# Fitting an antibody to the loops of YjbR

How can an antibody grip a surface that mixes greasy rings, exposed backbone and charges of both signs? The site considered here, on the YjbR protein from Allokutzneria, posed that problem. Nonpolar side chains favor burial, but any polar group buried alongside them needs a partner to replace the water it loses.

Target sequence: MPLSSAVRQRCRAFLPPNEALHYLFPAMASADRYGGSFGVIVAVTERKVVVLACSPFSHDRPESVWAEHPRATELGPVETGAGPTITLGDLVMEFDDEYVAVVCAADAELSGDYAMPPDPLPDL

Starting antibody Fv: VH: EVQLVQSGAEVKKPGESLKISCKGSGYGYILPNAGWVRQMPGKGLEWMGIIVVDTGRTRYSPSFQGQVTISADKSISTAYLQWSSLKASDTAMYYCARLVAKSPSARTLIWGQGTMVTVSS VL: DIQMTQSPSTLSASVGDRVTITCRASQSISDSLAWYQQRPGKAPKLLIYKASSLESGVPSRFSGSGSGTEFTLTISSLQPDDFATYYCQHLDADTESVTFGQGTKVEIK

The two are predicted to dock like this:
């Protein structure tokens, strides 16, 4: 399910205006304490991972911030059964195959950032 | 298994106020939304409206706009349906129903057990 | 708003019969239609969603078909527990509305 530019713009309304948005993907979320599935859009900024809860009627309308996690939070591992899933906080999230690359790219950014000491500036 | 648990049956007189409740069963359960459905004796199902519990946003069916109040208490995962002044024609079974997503494009309802409201002189 | 009309209003049948219930939308709703069963004194129970998808735990004698404006619920061999009222339901994401058909009561012949 691709995200239109209108949906992306609606998501930005829930994010700090000066904070870079690096990754965005929709998912179907569930939790034991929720007793069912609901639509979310996950936004990965330079500083955090934001889970946006969508309207009960439409996956195209983010309505609230469900949760925020520090950027250092890994999204994966991606489990591959009947479809790709991750666990983020207490939510199990299922997303379309096309977004596996987005999830993996977000985590790869962490490995690159985390594995390198911040000390050496590039000597150029 | 998640269930919606509604408050007990009510017997009221015309002109009285009433507030009935709907709560997700189980410890720690969070109710994300709650809709209300009226079923008058021997009649079909009528959608009344819904609340998004996290934001407090409501949407009423036109027939029920201004006739009832839908509200929620997020801290106890409870939604409410309220009348300021009951009429005999409010006699009905009232179900709470939660929208849940089956897929990105499919939504269905999970139902409470119902609350019978009887309004008679 | 989109209106949902069920037919017949009442249907008499015997155990083992094939039963077909029709729901008609006033305009195209694609496959955005669900079927519910309501036994007397009980809350409705989901049978079919997205026109033809069988809900988990629902017996395979129930099936749904249709797209656009005309939809059917079929019970291939009616069982004693199937004497109930059936409702079709449409959810419109744009208007944020839920609409039910008038219901079809399936009675013992």
């Amino acid at each position: 399910m691709p995200l239109s530019s209108a949906v992306r713009q609606r998501c930005r309304a829930f994010l700090p205006p000066n904070e870079a948005l690096h990754y965005l993907f929709p998912a179907m979320a569930s939790a034991d304490r929720y007793g069912g599935s609901f639509g979310v859009i996950v936004a990965v900024t330079e500083r955090k991972v934001v889970v946006l809860a969508c309207s009960p009627f439409s996956h195209d309308r983010p309505e609230s911030v469900w949760a925020e996690h520090p950027r250092a939070t890994e999204l994966g591992p991606v489990e591959t059964g009947a479809g790709p899933t991750i666990t983020l906080g207490d939510l199990v999230m299922e997303f379309d195959d096309e977004y596996v690359a987005v999830v993996c790219a977000a985590d790869a950014e962490l490995s690159g950032d985390y594995a390198m000491p911040p000390d050496p500036l590039p000597d150029l | 298994e998640v269930q919606l648990v509604q408050s007990g049956a009510e017997v009221k007189k015309p002109g009285e106020s009433l507030k009935i409740s709907c709560k997700g069963s189980g410890y720690g359960y969070i109710l994300p939304n709650a809709g209300w459905v009226r079923q008058m004796p021997g009649k079909g199902l009528e959608w009344m409206g819904i609340i998004v519990v996290d934001t407090g946003r409501t949407r009423y069916s036109p027939s029920f706009q201004g006739q009832v109040t839908i509200s929620a208490d997020k801290s106890i995962s409870t939604a409410y349906l309220q009348w300021s002044s009951l009429k005999a024609s409010d006699t009905a079974m009232y179900y709470c129903a939660r929208l849940v997503a089956k897929s990105p494009s499919a939504r269905t309802l999970i139902w409470g057990q119902g609350t019978m409201v009887t309004v008679s002189s | 708003d989109i209106q949902m009309t069920q037919s017949p209003s009442t249907l008499s049948a015997s155990v083992g019969d094939r039963v077909t219930i029709t729901c008609r939308a006033s305009q195209s709703i694609s496959d955005s239609l669900a079927w519910y069963q309501q036994r007397p004194g009980k809350a409705p129970k989901l049978l079919i969603y997205k026109a033809s998808s069988l809900e988990s735990g629902v017996p395979s004698r129930f099936s749904g078909s249709g797209s656009g404006t005309e939809f059917t619920l079929t019970i291939s061999s009616l069982q004693p527990d199937d004497f109930a009222t059936y409702y079709c339901q449409h959810l419109d994401a744009d208007t944020e509305s839920v609409t039910f058909g008038q219901g079809t009561k399936v009675e013992i012949k």

All structures, and all verdicts on whether binding rose, fell or held, came from computation rather than measurement. Antibody residues are marked HC (heavy chain) or LC (light chain) and numbered sequentially along each chain; unmarked residues belong to the target.

In the starting model, CDR-H1 lay against helical Arg33 and Tyr34, while CDR-H2, CDR-H3 and CDR-L3 gathered around the loop bearing Pro56 and Phe57. Each trial mutated the best design so far, called the reference.

## 1. LC S97P

With LC S97P, binding was expected to fall far below the reference. LC Ser97, in CDR-L3, had only grazed Phe57, and proline made no lasting contact. HC Ile30 picked up Trp66, but LC Glu96 lost its hydrogen bond to Ser55. Proline restricts the backbone and may have displaced its neighbor. The mutation was dropped.

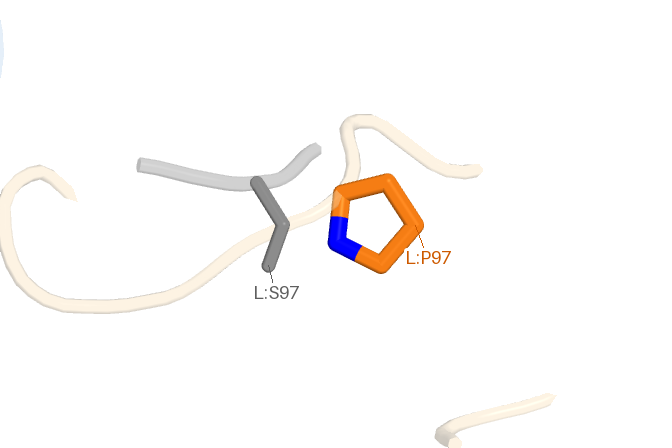
LC S97P, with the old side chain gray and the new one orange; target residues, blue in these close-ups, are too distant to appear here. In every panel, a dashed line is a polar contact in that particular model; the text follows the consensus of the predictions, so the two can differ.

## 2. HC G28E and LC A93D

For HC G28E with LC A93D, the predicted verdict was a tie. HC Gly28, in CDR-H1, had brushed Arg33, yet glutamate found no steady partner. In CDR-L3, LC Ala93 had skimmed Phe57 and Ser58; aspartate rested against Phe57 and made a backbone hydrogen bond to Arg61. The added contacts brought no net benefit, and neither mutation was kept.

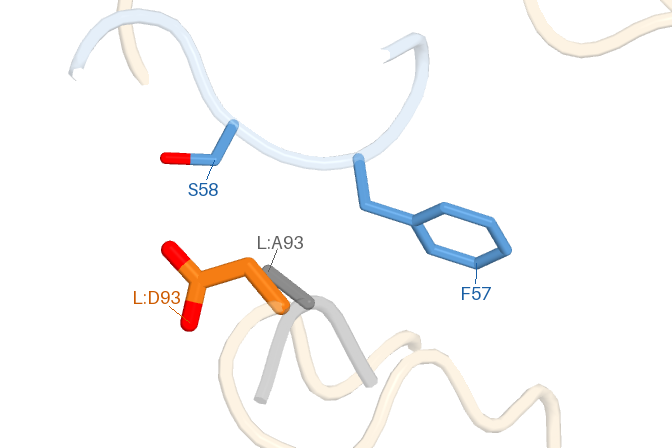
LC A93D beside target Phe57 and Ser58.

## 3. HC Y29F and HC R107Y

Carrying HC Y29F and HC R107Y, the antibody was predicted to be a much weaker binder. The CDR-H1 ring at HC 29 shifted from Asp32 and Arg33 to Arg33 and Tyr34. In CDR-H3, HC Arg107 had hydrogen-bonded to the Pro56 backbone; tyrosine instead covered Pro56, Phe57 and Ser58 and bonded to the His59 backbone.

LC Ala93 gained packing on Phe57 and LC Asp94 a salt bridge with Arg61, but LC Glu96 again lost Ser55. The bulky new ring may have rearranged this region. Both mutations were discarded.

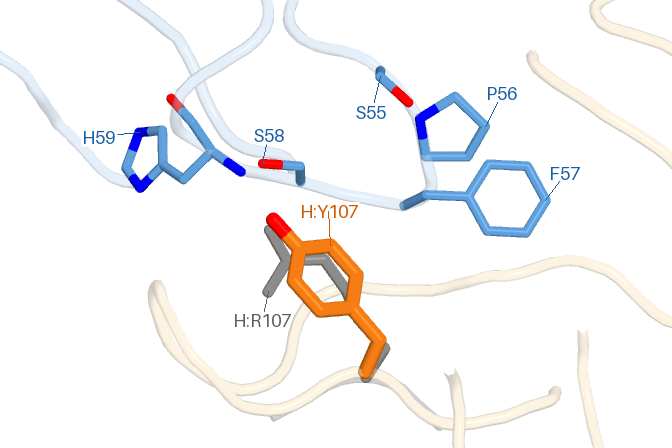
HC R107Y with the target stretch from Ser55 to His59.

## 4. HC V52G and LC V98E

Against the reference, HC V52G with LC V98E was predicted to leave a far poorer binder. HC Val52, in CDR-H2, had sat on Pro56, and LC Val98, in CDR-L3, at the edge of Phe57. The variant could not be placed reliably on the target. Lost nonpolar packing or a charge near the aromatic ring could each have been responsible, and both valines stayed.

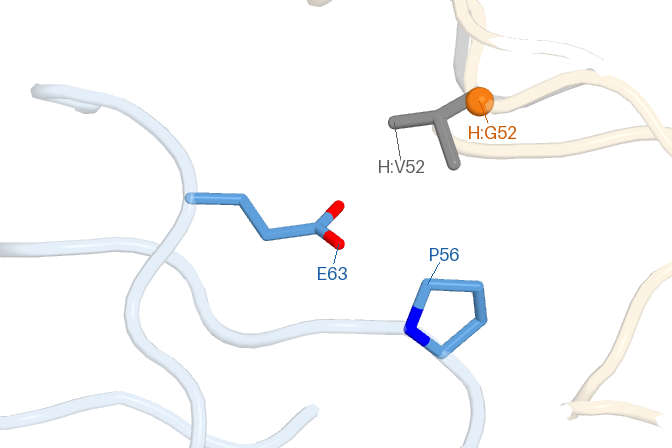
HC V52G, laid onto the reference pose, near target Pro56 and Glu63.

## 5. HC L99V

With HC L99V, binding was expected to stay level. HC Leu99, in CDR-H3, had touched both Pro56 and Phe57. The shorter valine reached only Pro56, while HC Ile30 gained Trp66. A smaller hydrophobic side chain thus seemed tolerable, but leucine remained.

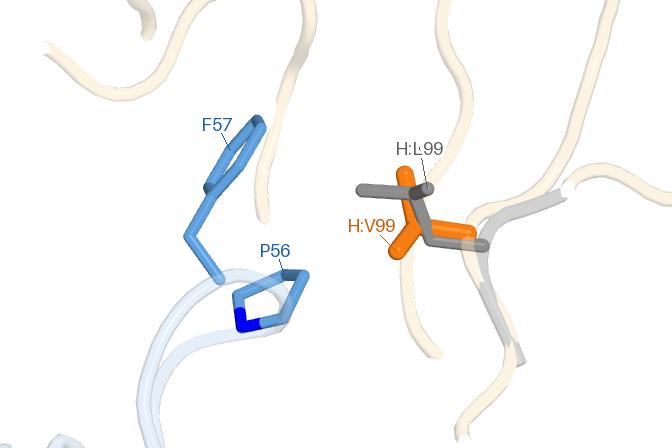
HC L99V against target Pro56 and Phe57.

## 6. HC I30V

HC I30V came out equivalent in predicted binding. Like isoleucine, valine at this CDR-H1 position leaned on Arg33 and Tyr34 and formed a backbone-to-backbone hydrogen bond with Arg33. The extra carbon of isoleucine apparently mattered little, and the reference stood.

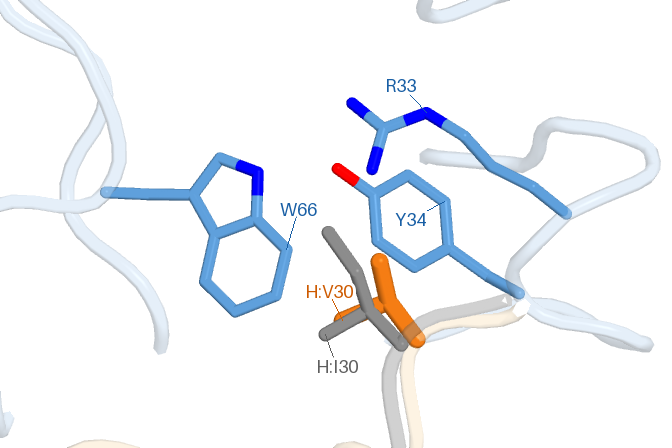
HC I30V near target Arg33, Tyr34 and Trp66.

## 7. HC R98K

Carrying HC R98K, the antibody was predicted to bind more strongly. At the base of CDR-H3, arginine had hydrogen-bonded to the Tyr34 backbone, whereas lysine bonded to that of Gly35. Both can donate to carbonyl oxygens, but lysine's compact tip may have fitted more easily where the helix gives way to a loop. This variant became the reference.

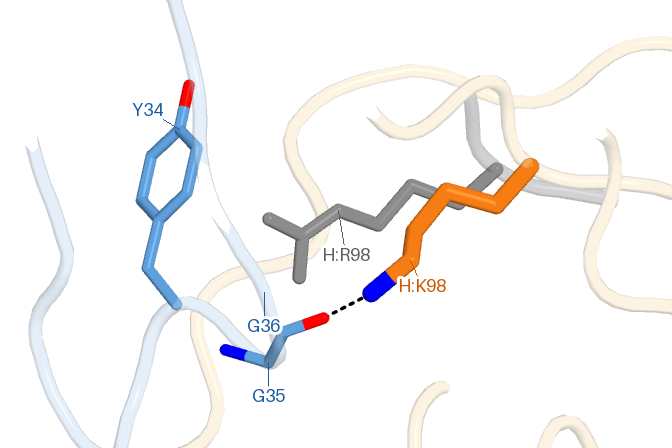
HC R98K beside target Tyr34, Gly35 and Gly36.

## 8. LC L91I

LC L91I was predicted to leave binding unchanged. Both isomers pressed against Phe57 from CDR-L3, suggesting that nonpolar bulk mattered more than where the side chain branched. Leucine was retained.

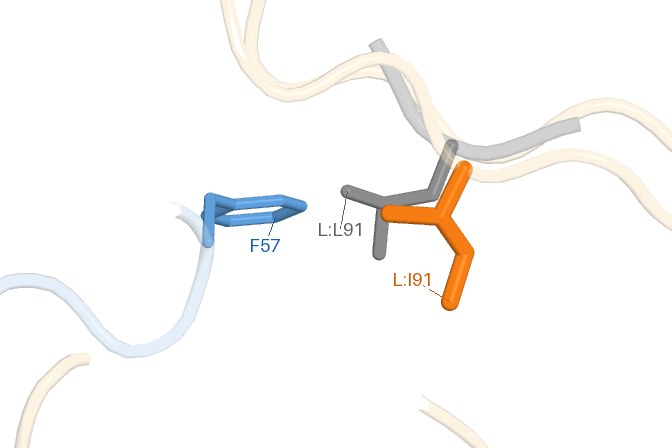
LC L91I against target Phe57.

## 9. HC Y29F

With HC Y29F alone, binding was expected to match the reference. HC Tyr29 now lay on Tyr34, and phenylalanine touched Arg33, Tyr34 and Gly35. The hydroxyl looked dispensable, though the mutation was not adopted. This pointed to HC R107Y as the likelier cause of the loss in trial 3, with the caveat that the reference had since changed.

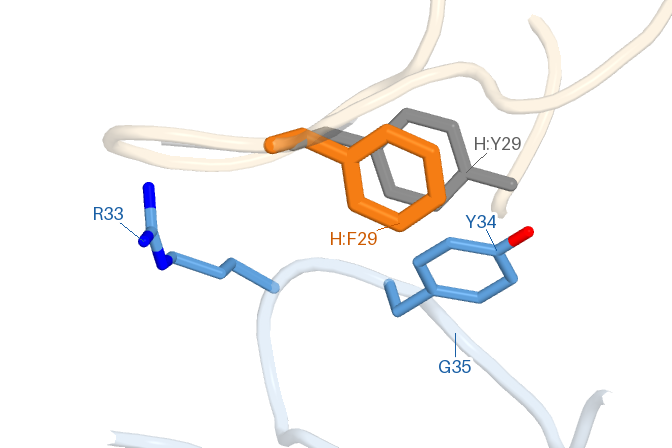
HC Y29F alongside target Arg33, Tyr34 and Gly35.

## 10. LC E96V

For LC E96V, the prediction was a steep loss of binding. In the reference, this CDR-L3 glutamate hydrogen-bonded to Ser55, lay against Phe57 and formed a salt bridge with Arg61, although it sat near the like charge of Glu63. With valine, no dependable pose emerged. The carboxylate's polar partnerships apparently outweighed any repulsion, so glutamate stayed.

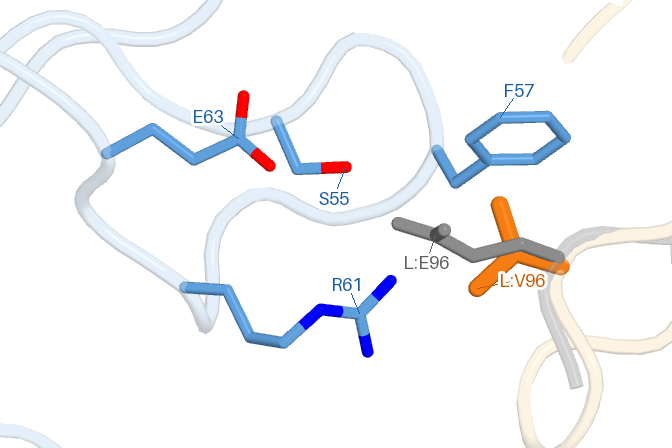
LC E96V, laid onto the reference pose, among target Ser55, Phe57, Arg61 and Glu63.

## 11. HC L99I and HC A101S

Carrying HC L99I and HC A101S, both in CDR-H3, the antibody was predicted to be a stronger binder. Isoleucine preserved leucine's packing on Pro56 and Phe57. Serine kept alanine's backbone pairing with Ser37 and added a hydrogen bond to His59. HC Arg107 also moved its bond from the Pro56 backbone to that of Phe57 and settled against that residue.

The new hydroxyl or a snugger hydrophobic fit could have helped, but neither mutation was tested alone. Both entered the reference.

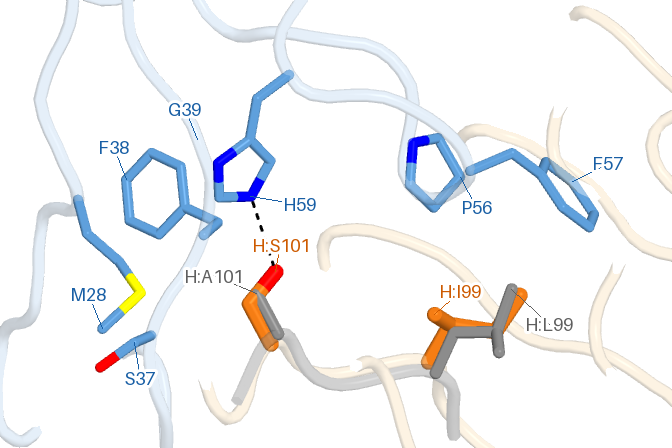
HC A101S and HC L99I with nearby target residues, including Met28, Ser37, Pro56, Phe57 and His59.

## 12. HC P32L

Against the reference, HC P32L was predicted to make a better binder. The CDR-H1 proline had touched only Tyr34, whereas leucine also reached Phe38 and Trp66. Elsewhere, HC Tyr29 gained Gly35 and HC Ser101 gained Met28. A longer hydrophobic side chain plausibly filled the space among the aromatic rings, and it was carried forward.

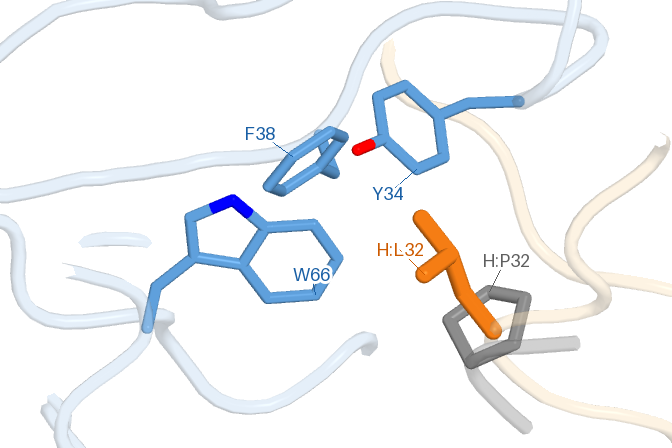
HC P32L among target Tyr34, Phe38 and Trp66.

## 13. HC I30V and HC D54N

With HC I30V and HC D54N, binding was expected to hold steady. Valine kept the backbone bond to Arg33 but packed only on Tyr34. In CDR-H2, asparagine hydrogen-bonded to Ser64 as aspartate had, so that bond seemed not to need a charge. HC Ser101 lost its bond to His59, and LC Glu96 no longer sat near Glu63, changes that may have offset each other. Neither mutation was kept.

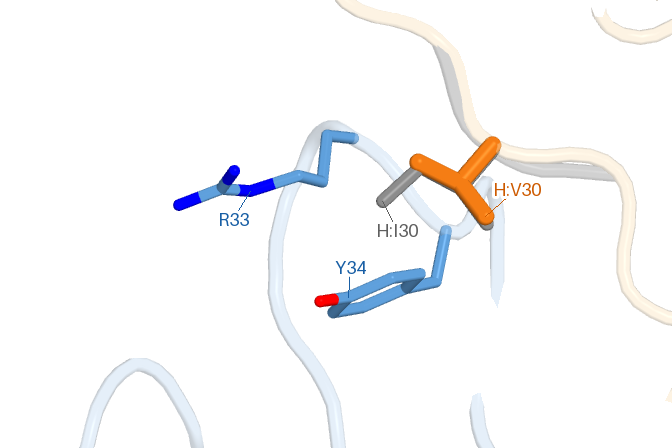
HC I30V beside target Arg33 and Tyr34.

## 14. HC V100L

HC V100L tied with the reference in predicted binding. The CDR-H3 valine had lightly brushed Gly35, Gly36 and Ser37, and leucine rested on Gly36. Glycine offers little surface to bury, which may explain why the added bulk earned nothing. Valine remained.

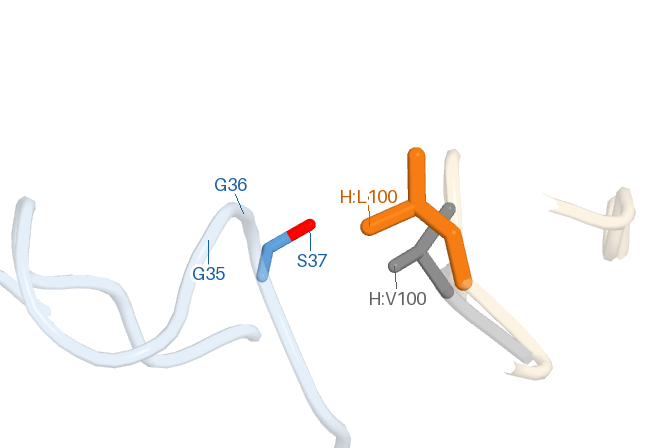
HC V100L over target Gly35, Gly36 and Ser37.

## 15. HC L32D

Carrying HC L32D, the antibody was predicted to bind more weakly. Of leucine's partners Tyr34, Phe38 and Trp66, aspartate kept only Trp66. HC Ile30 gained Trp66, while framework HC Gln3 lost a hydrogen bond to the Gly35 backbone. A short, charged side chain probably filled this aromatic patch poorly and was costly to strip of water. Leucine stayed.

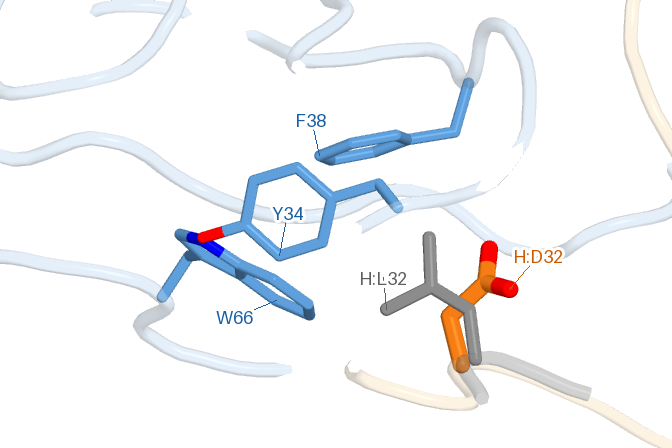
HC L32D facing target Tyr34, Phe38 and Trp66.

## 16. LC S97A

LC S97A was predicted to leave binding as it was. Alanine, like proline in trial 1, gave up serine's glancing touch on Phe57, but at no evident cost. Proline's penalty therefore more likely came from its ring and backbone constraints than from the missing hydroxyl. Serine was retained.

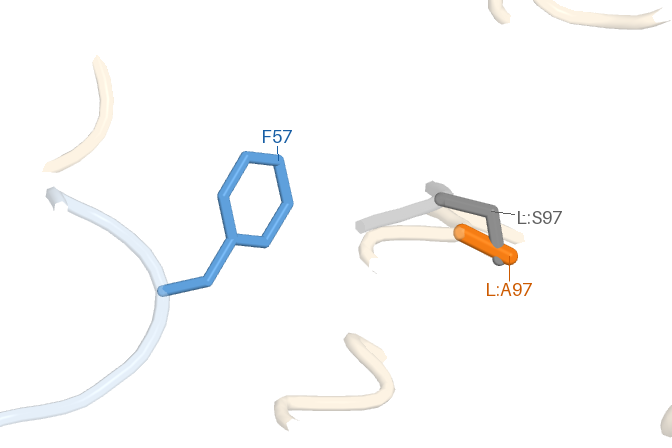
LC S97A near target Phe57.

## What this target wanted from a binder

The best design came from trial 12 and combined HC P32L, R98K, L99I and A101S. It was predicted to bind far better than the starting antibody, with a confidently modelled interface.

Final antibody Fv: VH: EVQLVQSGAEVKKPGESLKISCKGSGYGYILLNAGWVRQMPGKGLEWMGIIVVDTGRTRYSPSFQGQVTISADKSISTAYLQWSSLKASDTAMYYCAKIVSKSPSARTLIWGQGTMVTVSS VL: DIQMTQSPSTLSASVGDRVTITCRASQSISDSLAWYQQRPGKAPKLLIYKASSLESGVPSRFSGSGSGTEFTLTISSLQPDDFATYYCQHLDADTESVTFGQGTKVEIK

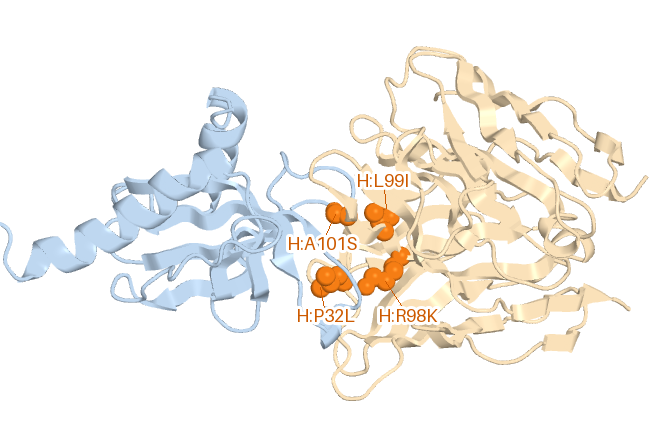
The final complex, with the target pale blue, the antibody pale orange and the side chains that differ from the start as orange spheres.

The predictions favored hydrophobic side chains on two patches. Leucine at HC 32 spanned Tyr34, Phe38 and Trp66, while HC Ile50, HC Val52, HC Ile99 and LC Leu91 enclosed Pro56 and Phe57. Conservative nonpolar swaps were tolerated at HC 29, 30, 99 and 100 and at LC 91.

Around these patches, the models favored well-matched polar groups. Foremost was glutamate at LC 96, facing Ser55 and Arg61. Lysine was preferred at HC 98, bonding to the Tyr34 backbone in the final model. HC Ser101, adopted together with HC Ile99, engaged Ser37 and His59, and HC Arg107 held the Phe57 backbone. Either aspartate or asparagine at HC 54 served Ser64, and HC Arg57 paired with Glu63, though that salt bridge was never tested.

The predictions argued against aspartate at HC 32, valine at LC 96, proline at LC 97, the combination of HC V52G with LC V98E and, less directly, tyrosine at HC 107. Extra contacts alone did not ensure a predicted gain, and every variant that lost the bond between LC Glu96 and Ser55 was predicted to bind far worse.